# Reshaping an antibody against a TIGR02450 family Trp-rich protein

Let's begin with a proline. It sits in a strand of our target, a TIGR02450 family Trp-rich protein from Gammaproteobacteria, and both chains of our starting antibody Fv meet over its ring.

Here is the target: MHQINPNKLLLSKWTSTSPQYKEKHFIVTKLIRDEEETVIECVLEAVINKNQHTTPWQVLKSSDNWQQGWK

And here is the starting design: VH: QVQLVQSGGEVKKPGASVKVSCKASGYTFTKDLISWVRQAPGQGLEWMGWIRPKNGETNYEQKFQGRVTMTTDTSTGTAYMELRSLTSDDTAVYYCARARLFHYFGQRLVVMIVWGQGTTVTVSS VL: DIQLTQSPDSLAVSLGERATINCKSSQSPEENGGGEIYIAWYQQKPGQPPKLLIYWNYIRASGVPDRFSGSGSGTDFTLTISSLQAEDVAVYYCQQLDAEVITFGGGTKVDIK

Predicted structure:
């Protein structure tokens, strides 16, 4: 499990450990906040094709699926 | 404070229609979906469909296709669900819910994050 | 169509003890077009609407006590209440999250022993 401060996720770089659609390297391009200003989601953008995924930010805590940085 | 307030309970005869309203407040209404779920007395939850207020897109569960219509009024932040050709099997509590949509590797995923208080619809002769 | 089977239908647990609720999908990720199956858990107390507890298999919703946890993947998913409190008496439902075919489990009633 990665230790993550979700308020500092913007522009962070990530590597999928099980790439799909040739999407291996990602940048967090947006943080989404709830009505109480708590970060709930992020947008992961694949470097290769710019495909965007909106997901709970907590998926990045899984070291089985995600590595910090471009590896 | 995010809130979904539904219209009051209704008693209907078989063959009639019912239209339940759901007034949303405390968030940007077009940001999330509205899902409708019903619960017959003593039974579990049954998904009926959802509507996307931003563009009017709907997805109805097959069982209700052809007799349900879901609409929204974005100027008032209100969702509506109309169920036609009622039978006694339609007696239930009807819930609206604010539903969050995620996009993850080709999947669209939906979670009901806030629920209305429910509207009891009784269908009896 | 994905069906969710919850077990048990009901359970009684002493205060402060662990309660475990299971949800099983009729389809595997392979049968779901290669996509993983994601679920949410809802709590429904008598006379109240459902309330979100857990989504994305393990993510706790805001304000939900940490005694509630979700786990599982593939076809088998679990909700655990690590130390049952009196206010946890409710019916619990799982839901699979696929926007095209939203389905709920049949529910599990939790009571105090």
């Amino acid at each position: 499990m990665h230790q993550i401060n979700p308020n500092k996720l913007l522009l962070s770089k990530w590597t999928s450990t099980s790439p799909q659609y040739k999407e291996k390297h990602f940048i967090v391009t947006k943080l989404i906040r709830d009505e109480e200003e708590t970060v709930i989601e992020c947008v992961l953008e694949a470097v290769i094709n710019k495909n965007q995924h909106t997901t709970p930010w907590q998926v990045l805590k899984s070291s089985d699926n995600w590595q910090q940085g471009w590896k | 404070q995010v809130q979904l307030v539904q219209s009051g309970g209704e008693v209907k005869k078989p063959g009639a229609s019912v239209k339940v309203s759901c007034k949303a407040s405390g968030y940007t209404f077009t940001k999330d979906l509205i899902s409708w779920v019903r619960q017959a007395p003593g039974q579990g939850l049954e998904w009926m469909g959802w509507i996307r207020p931003k563009n009017g897109e709907t997805n109805y569960e097959q069982k209700f296709q052809g007799r349900v219509t879901m609409t929204t009024d974005t100027s008032t932040g209100t969702a509506y669900m109309e169920l036609r050709s009622l039978t006694s099997d339609d007696t239930a509590v009807y819930y609206c819910a604010r539903a969050r949509l995620f996009h993850y590797f080709g999947q669209r995923l939906v979670v009901m994050i806030v629920w209305g208080q429910g509207t009891t619809v009784t269908v009896s002769s | 169509d994905i069906q969710l089977t919850q077990s048990p239908d009901s359970l009684a647990v002493s205060l402060g003890e662990r309660a475990t609720i299971n949800c099983k999908s009729s389809q595997s990720p392979e049968e779901n077009g290669g996509g993983e199956i994601y679920i949410a858990w809802y709590q429904q107390k008598p006379g109240q609407p459902p309330k979100l507890l857990i989504y994305w298999n393990y993510i706790r919703a805001s304000g939900v006590p940490d005694r509630f946890s979700g786990s599982g993947s593939g076809t088998d998913f679990t909700l655990t209440i690590s130390s049952l409190q009196a206010e946890d008496v409710a019916v619990y439902y799982c839901q699979q999250l696929d926007a095209e075919v939203i389905t709920f489990g049949g529910g599990t009633k939790v009571d105090i022993k």

Every structure and effect you will meet comes from computational prediction at the binding interface, with nothing measured. Antibody residues carry HC or LC, for heavy or light chain, and unlabelled residues are the target's. Numbering runs sequentially along each chain, without any antibody scheme.

Our proline is Pro56, and around it gather HC Phe102, LC Tyr55, LC Trp56 and LC Ile59. CDR-H3 follows the same strand along His53, Thr54 and Thr55, while HC Arg98 and HC Arg100 form salt bridges with Glu35 and Glu41. A script chooses the replacements and makes each mutant from the running best, which for now is the starting design.

## 1. HC Y104R/LC Y58H

Against the target, the HC Y104R/LC Y58H form is predicted to perform far worse than the running best. HC Tyr104, in CDR-H3, rests on Thr55, whereas the arginine only grazes His53. Its neighbours suffer too: HC His103 loses a hydrogen bond to Thr54, and HC Phe105 leaves Phe26 and Trp66. In CDR-L2, histidine gives up the faint touch of LC Tyr58 on Gln58 and Val59. We cannot yet divide the blame, and we keep neither replacement.

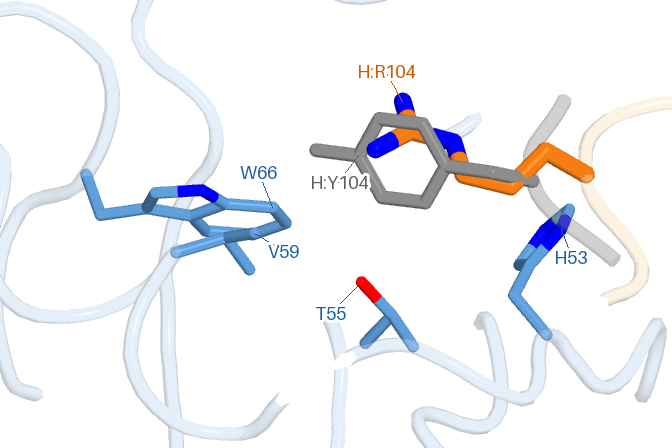
HC Y104R near His53, Thr55, Val59 and Trp66, with the old side chain gray, the new one orange and the target's residues blue. Each close-up shows one of several predicted models, with close polar atoms joined by dashes; the text follows the consensus of the predictions, so the two can differ.

## 2. HC Y104R

HC Y104R alone on the target: probable impairment. The same CDR-H3 contacts disappear, so the arginine is enough to cause those losses. Perhaps the flat tyrosine ring braces the loop in a way that a flexible, charged chain cannot. The setback is smaller than before, suggesting that LC Y58H adds a cost of its own. We stay with the starting design.

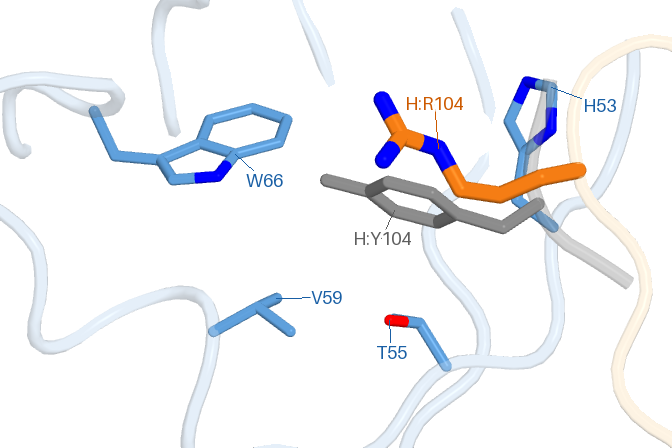
HC Y104R beside the target's His53, Thr55, Val59 and Trp66.

## 3. HC H103K/LC I59V

In silico, HC H103K/LC I59V should raise affinity for the target. In CDR-H3, lysine keeps the hydrogen bond between its backbone and that of Thr54, but drops the histidine's additional bond there. In CDR-L2, valine covers Pro56 and Gln58 as isoleucine does, with one carbon fewer. Nearby, LC Trp56 gains Thr55, while HC Arg100 loses Ile40 and HC Phe105 loses Trp66.

This mixed exchange does not clearly explain the gain, and neither replacement can claim it alone. Both go into the running best.

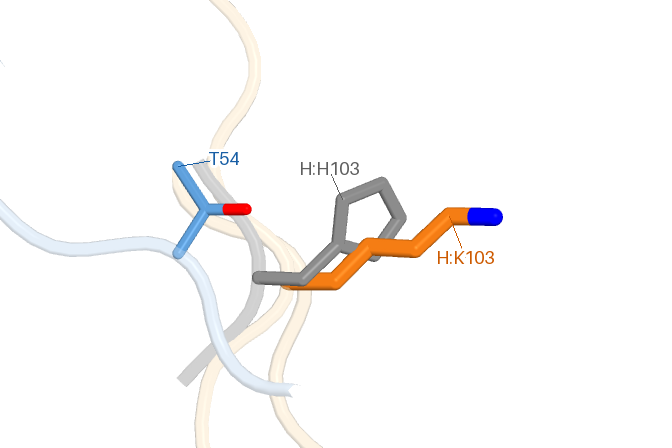
HC H103K next to the target's Thr54.

## 4. HC G26V/LC Y55W

We expect the HC G26V/LC Y55W form to perform far worse than the running best. HC Gly26, in CDR-H1, just brushes Glu35; valine makes no lasting contact, and HC Val2 loses Glu35 as well. In the light-chain framework, tryptophan still lies on Pro56, but LC Val59 no longer does. New contacts appear, including a salt bridge from HC Lys31 to Glu41, without rescuing the mutant. Added bulk at either position may be the trouble, and we discard both replacements.

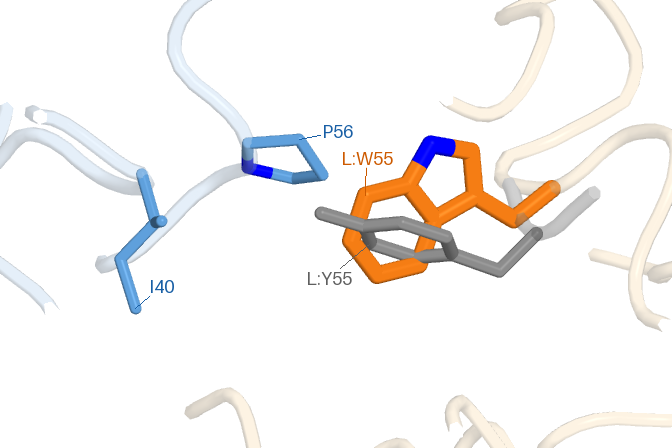
LC Y55W with the target's Ile40 and Pro56.

## 5. HC F105L/LC Y58N

For HC F105L/LC Y58N, the forecast is a large impairment. Consider how much HC Phe105 reaches from CDR-H3: Gln20, Tyr21, Phe26 and His53. Leucine holds only His53, where the backbone hydrogen bond also survives. A broad ring plausibly suits this aromatic patch better than a smaller, branched chain. But asparagine also removes the light contacts of LC Tyr58, so the cost may be shared. The running best stands.

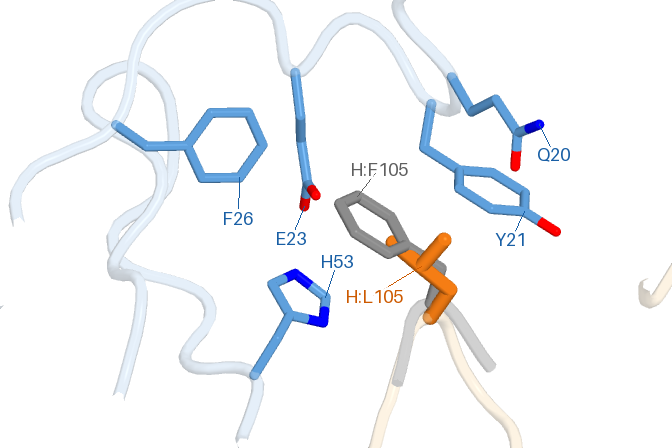
HC F105L among the target's Gln20, Tyr21, Glu23, Phe26 and His53.

## 6. HC Y27F/LC V59T

By computation, HC Y27F/LC V59T should sharply lower affinity for the target. In CDR-H1, phenylalanine still leans on Glu35 without the tyrosine's hydroxyl. In CDR-L2, threonine keeps Gln58 but lets go of Pro56. Threonine is nearly valine's shape, with a hydroxyl in place of a methyl, and that polarity may sit poorly against a proline ring. The pair does not isolate this effect, and neither replacement goes forward.

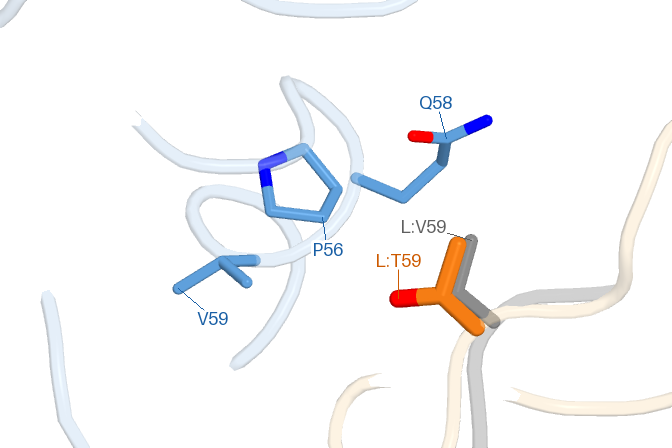
LC V59T beside the target's Pro56, Gln58 and Val59.

## 7. HC Y27N/LC W56M

Against the target, the modelled HC Y27N/LC W56M form performs much worse than the running best. Asparagine loses the hold that HC Tyr27 has on Glu35, and HC Val2 comes away too. Methionine keeps Pro56 and Val59 but misses Thr55, which LC Trp56 reaches from CDR-L2. Despite some gains elsewhere, HC Phe102 also loses Thr54, and LC Val59 loses Pro56. Either large ring may help to seat its neighbours, and we retain both.

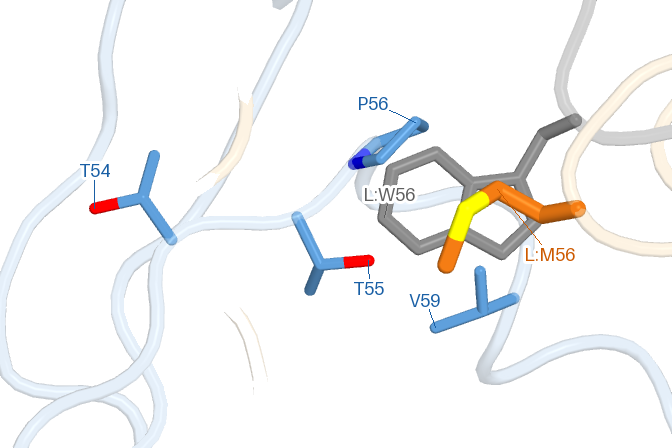
LC W56M against the target's Thr54, Thr55, Pro56 and Val59.

## 8. HC F102N/LC V59S

HC F102N/LC V59S on the target: probable impairment, and a large one. HC Phe102 spreads from CDR-H3 across Glu41, Thr54, Thr55 and Pro56. Asparagine offers hydrogen bonds to Glu41 and the Thr54 backbone, but its packing shrinks to Thr54. Serine, like threonine before it, abandons Pro56, and HC Phe105 slips off Gln20 and Tyr21. Polar groups must shed water to pair up, so the new bonds probably cannot repay the lost nonpolar cover. We set this mutant aside.

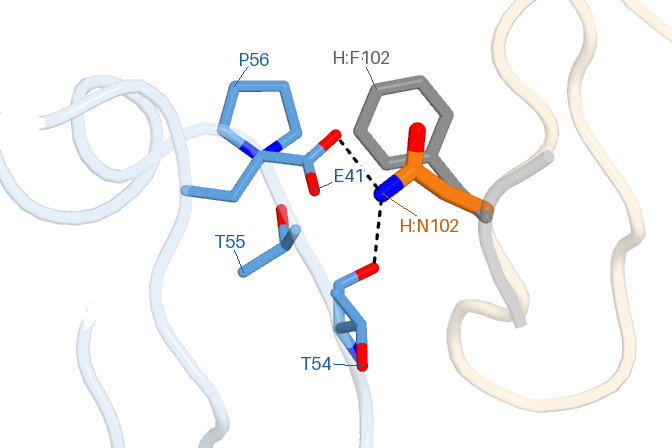
HC F102N with the target's Glu41, Thr54, Thr55 and Pro56.

## 9. LC Y55W

In silico, LC Y55W by itself should greatly lower affinity for the target. So this replacement does harm even without HC G26V. Tryptophan meets Pro56 just as tyrosine does, and HC Tyr104 even gains His53, so the contacts do not explain the result. We can suspect that the double ring is too bulky for this framework position. The running best is unchanged.

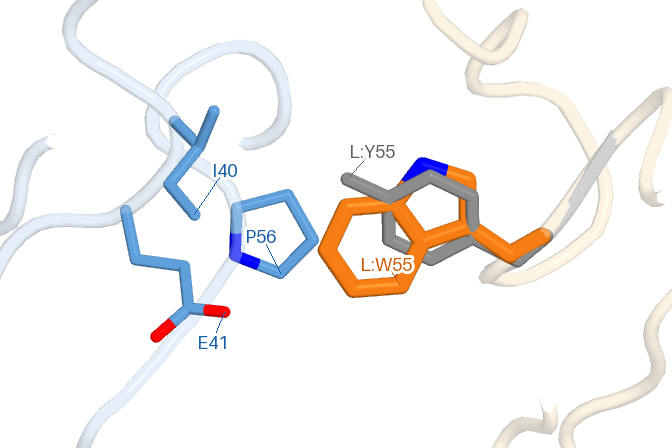
LC Y55W near the target's Ile40, Glu41 and Pro56.

## 10. LC Y55L/LC Y58F

The LC Y55L/LC Y58F form is predicted to perform better than the running best. Leucine preserves the framework contact with Pro56 using a smaller side chain. In CDR-L2, where LC Tyr58 only skims Gln58, Val59 and Ser62, phenylalanine settles against Gln58. Meanwhile HC Phe105 trades Tyr21 for Trp66.

Less bulk and fewer hydroxyls may let the light chain fit more closely, which would agree with the tryptophan result. We cannot apportion the credit, and we carry both replacements forward.

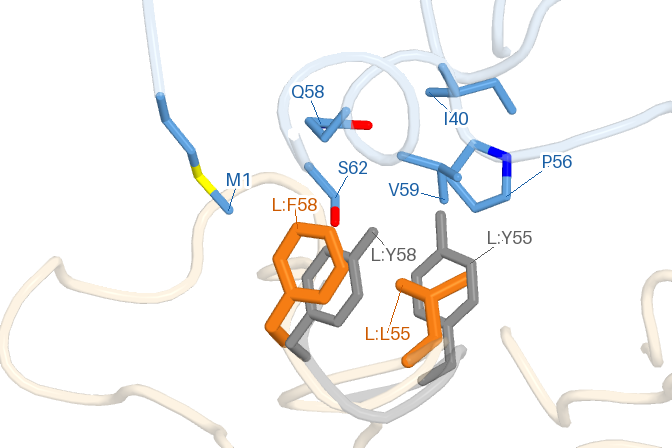
LC Y55L/LC Y58F with the target's Met1, Ile40, Pro56, Gln58, Val59 and Ser62.

## 11. HC Y104M/LC R60Y

With HC Y104M/LC R60Y, severe impairment is probable. In the running best, HC Tyr104 lies on Thr55 and hydrogen-bonds to Trp66, while LC Arg60, in CDR-L2, hardly reaches Gln58. The mutant cannot be placed reliably on the target, so we have no new contacts to interpret. The result fits a need for that tyrosine, although the light-chain replacement could contribute. We take neither.

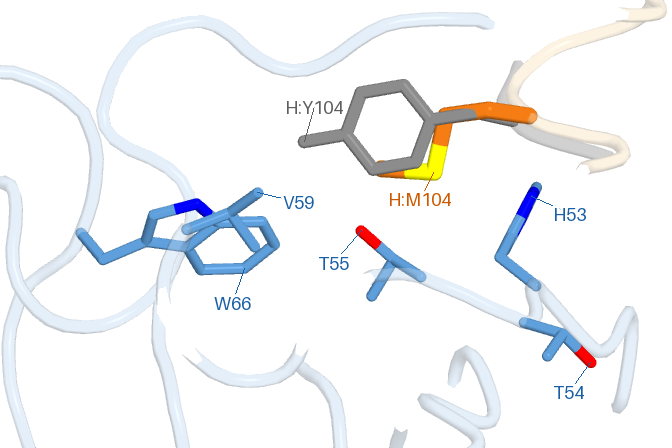
HC Y104M with the target's His53, Thr54, Thr55, Val59 and Trp66.

## 12. LC V59D

According to the model, LC V59D should lower affinity for the target considerably. Aspartate keeps Gln58 and finds a salt bridge with Lys61, but it loses Pro56, and the antibody shifts on the target. Fresh polar contacts form, including a salt bridge from HC Arg100 to Asp34, while HC Val2, HC Tyr27 and HC Arg98 all part from Glu35. Notice how an attractive local charge pair can come at the price of distant contacts. The valine stays.

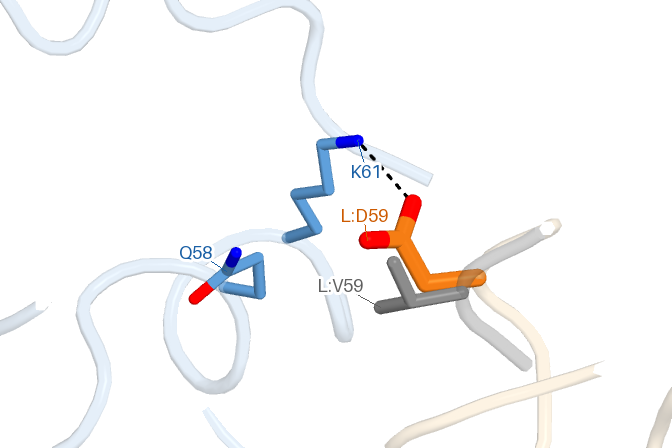
LC V59D near the target's Gln58 and Lys61, with the old binder laid onto the new pose.

## 13. HC G106R

Against the target, the HC G106R form is expected to perform better than the running best. This CDR-H3 glycine has no stable contact, whereas arginine lies against Tyr21. Its long chain and flat, charged tip are well suited to an aromatic partner. Next door, HC Phe105 gains Tyr21 and Glu23 while releasing Trp66, and farther off HC Lys31 forms a salt bridge with Glu35. The benefit may therefore be both direct and indirect. The arginine joins the running best.

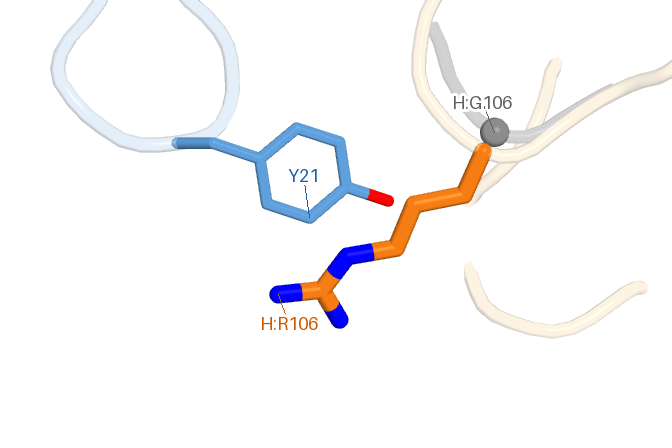
HC G106R beside the target's Tyr21.

## 14. LC V59L

LC V59L on the target: probable impairment, by a wide margin. Leucine touches Pro56 and Gln58 as valine does, yet LC Leu55 loses Pro56, LC Phe58 loses Gln58, and the HC Lys31 salt bridge breaks. Being nonpolar is apparently not enough. Valine and isoleucine both branch right beside the backbone, while leucine branches farther out and may crowd its neighbours. Threonine has the early branch but is polar, so this position seems to need both shape and hydrophobicity. Again we keep valine.

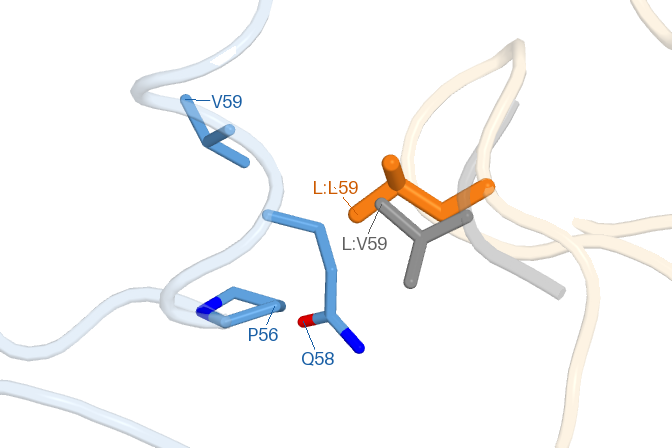
LC V59L with the target's Pro56, Gln58 and Val59.

## 15. HC K103S/HC R106G

In silico, HC K103S/HC R106G should lower affinity for the target. Serine preserves the backbone pairing with Thr54 and adds another hydrogen bond there, but returning to glycine removes the arginine's contact with Tyr21. HC Phe102 loses Thr54 and HC Phe105 loses Glu23, although contacts with Trp66 return. Undoing a helpful arginine is a likely cause, while the serine's own effect remains unresolved. Neither replacement is kept.

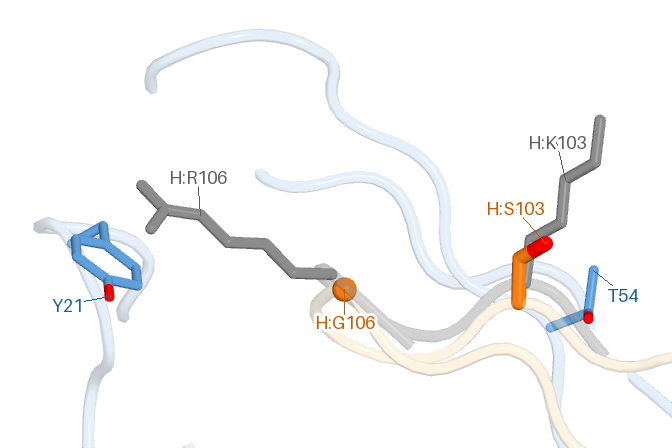
HC K103S/HC R106G near the target's Tyr21 and Thr54.

## What this target wants

Our best design overall is mutant 13, carrying HC H103K/HC G106R and LC Y55L/LC Y58F/LC I59V. It is predicted to be far better than the start, and its interface is modelled with confidence.

Here is its sequence: VH: QVQLVQSGGEVKKPGASVKVSCKASGYTFTKDLISWVRQAPGQGLEWMGWIRPKNGETNYEQKFQGRVTMTTDTSTGTAYMELRSLTSDDTAVYYCARARLFKYFRQRLVVMIVWGQGTTVTVSS VL: DIQLTQSPDSLAVSLGERATINCKSSQSPEENGGGEIYIAWYQQKPGQPPKLLILWNFVRASGVPDRFSGSGSGTDFTLTISSLQAEDVAVYYCQQLDAEVITFGGGTKVDIK

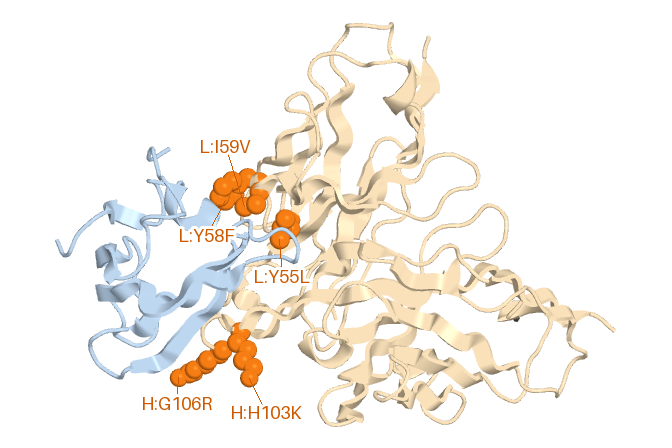
The whole final complex, with the target pale blue, the binder pale orange and the side chains that differ from the start as orange spheres.

So what should you take away? The predictions favor an aromatic CDR-H3 along the target's strand: HC Phe102 across Glu41 and Thr54 to Pro56, HC Tyr104 on Thr55, and HC Phe105 in the patch around Tyr21, Phe26 and His53. HC Lys103 pairs with Thr54 through its backbone, and HC Arg106 adds cover on Tyr21. They also favor keeping the acidic residues partnered, Glu41 with HC Arg100, and Glu35 with HC Lys31 and HC Arg98, flanked by HC Val2 and HC Tyr27.

Around Pro56 and Gln58, they favor closely fitted nonpolar side chains: LC Leu55, LC Trp56, LC Phe58 and LC Val59. Several of these preferences rest on paired replacements, including the case against trimming the aromatic rings. The clearest things to avoid, each tested alone, are arginine at HC 104, tryptophan at LC 55, and aspartate or leucine at LC 59. Back at our proline, the predictions reward a snug hydrophobic fit over extra bulk or a new charge pair.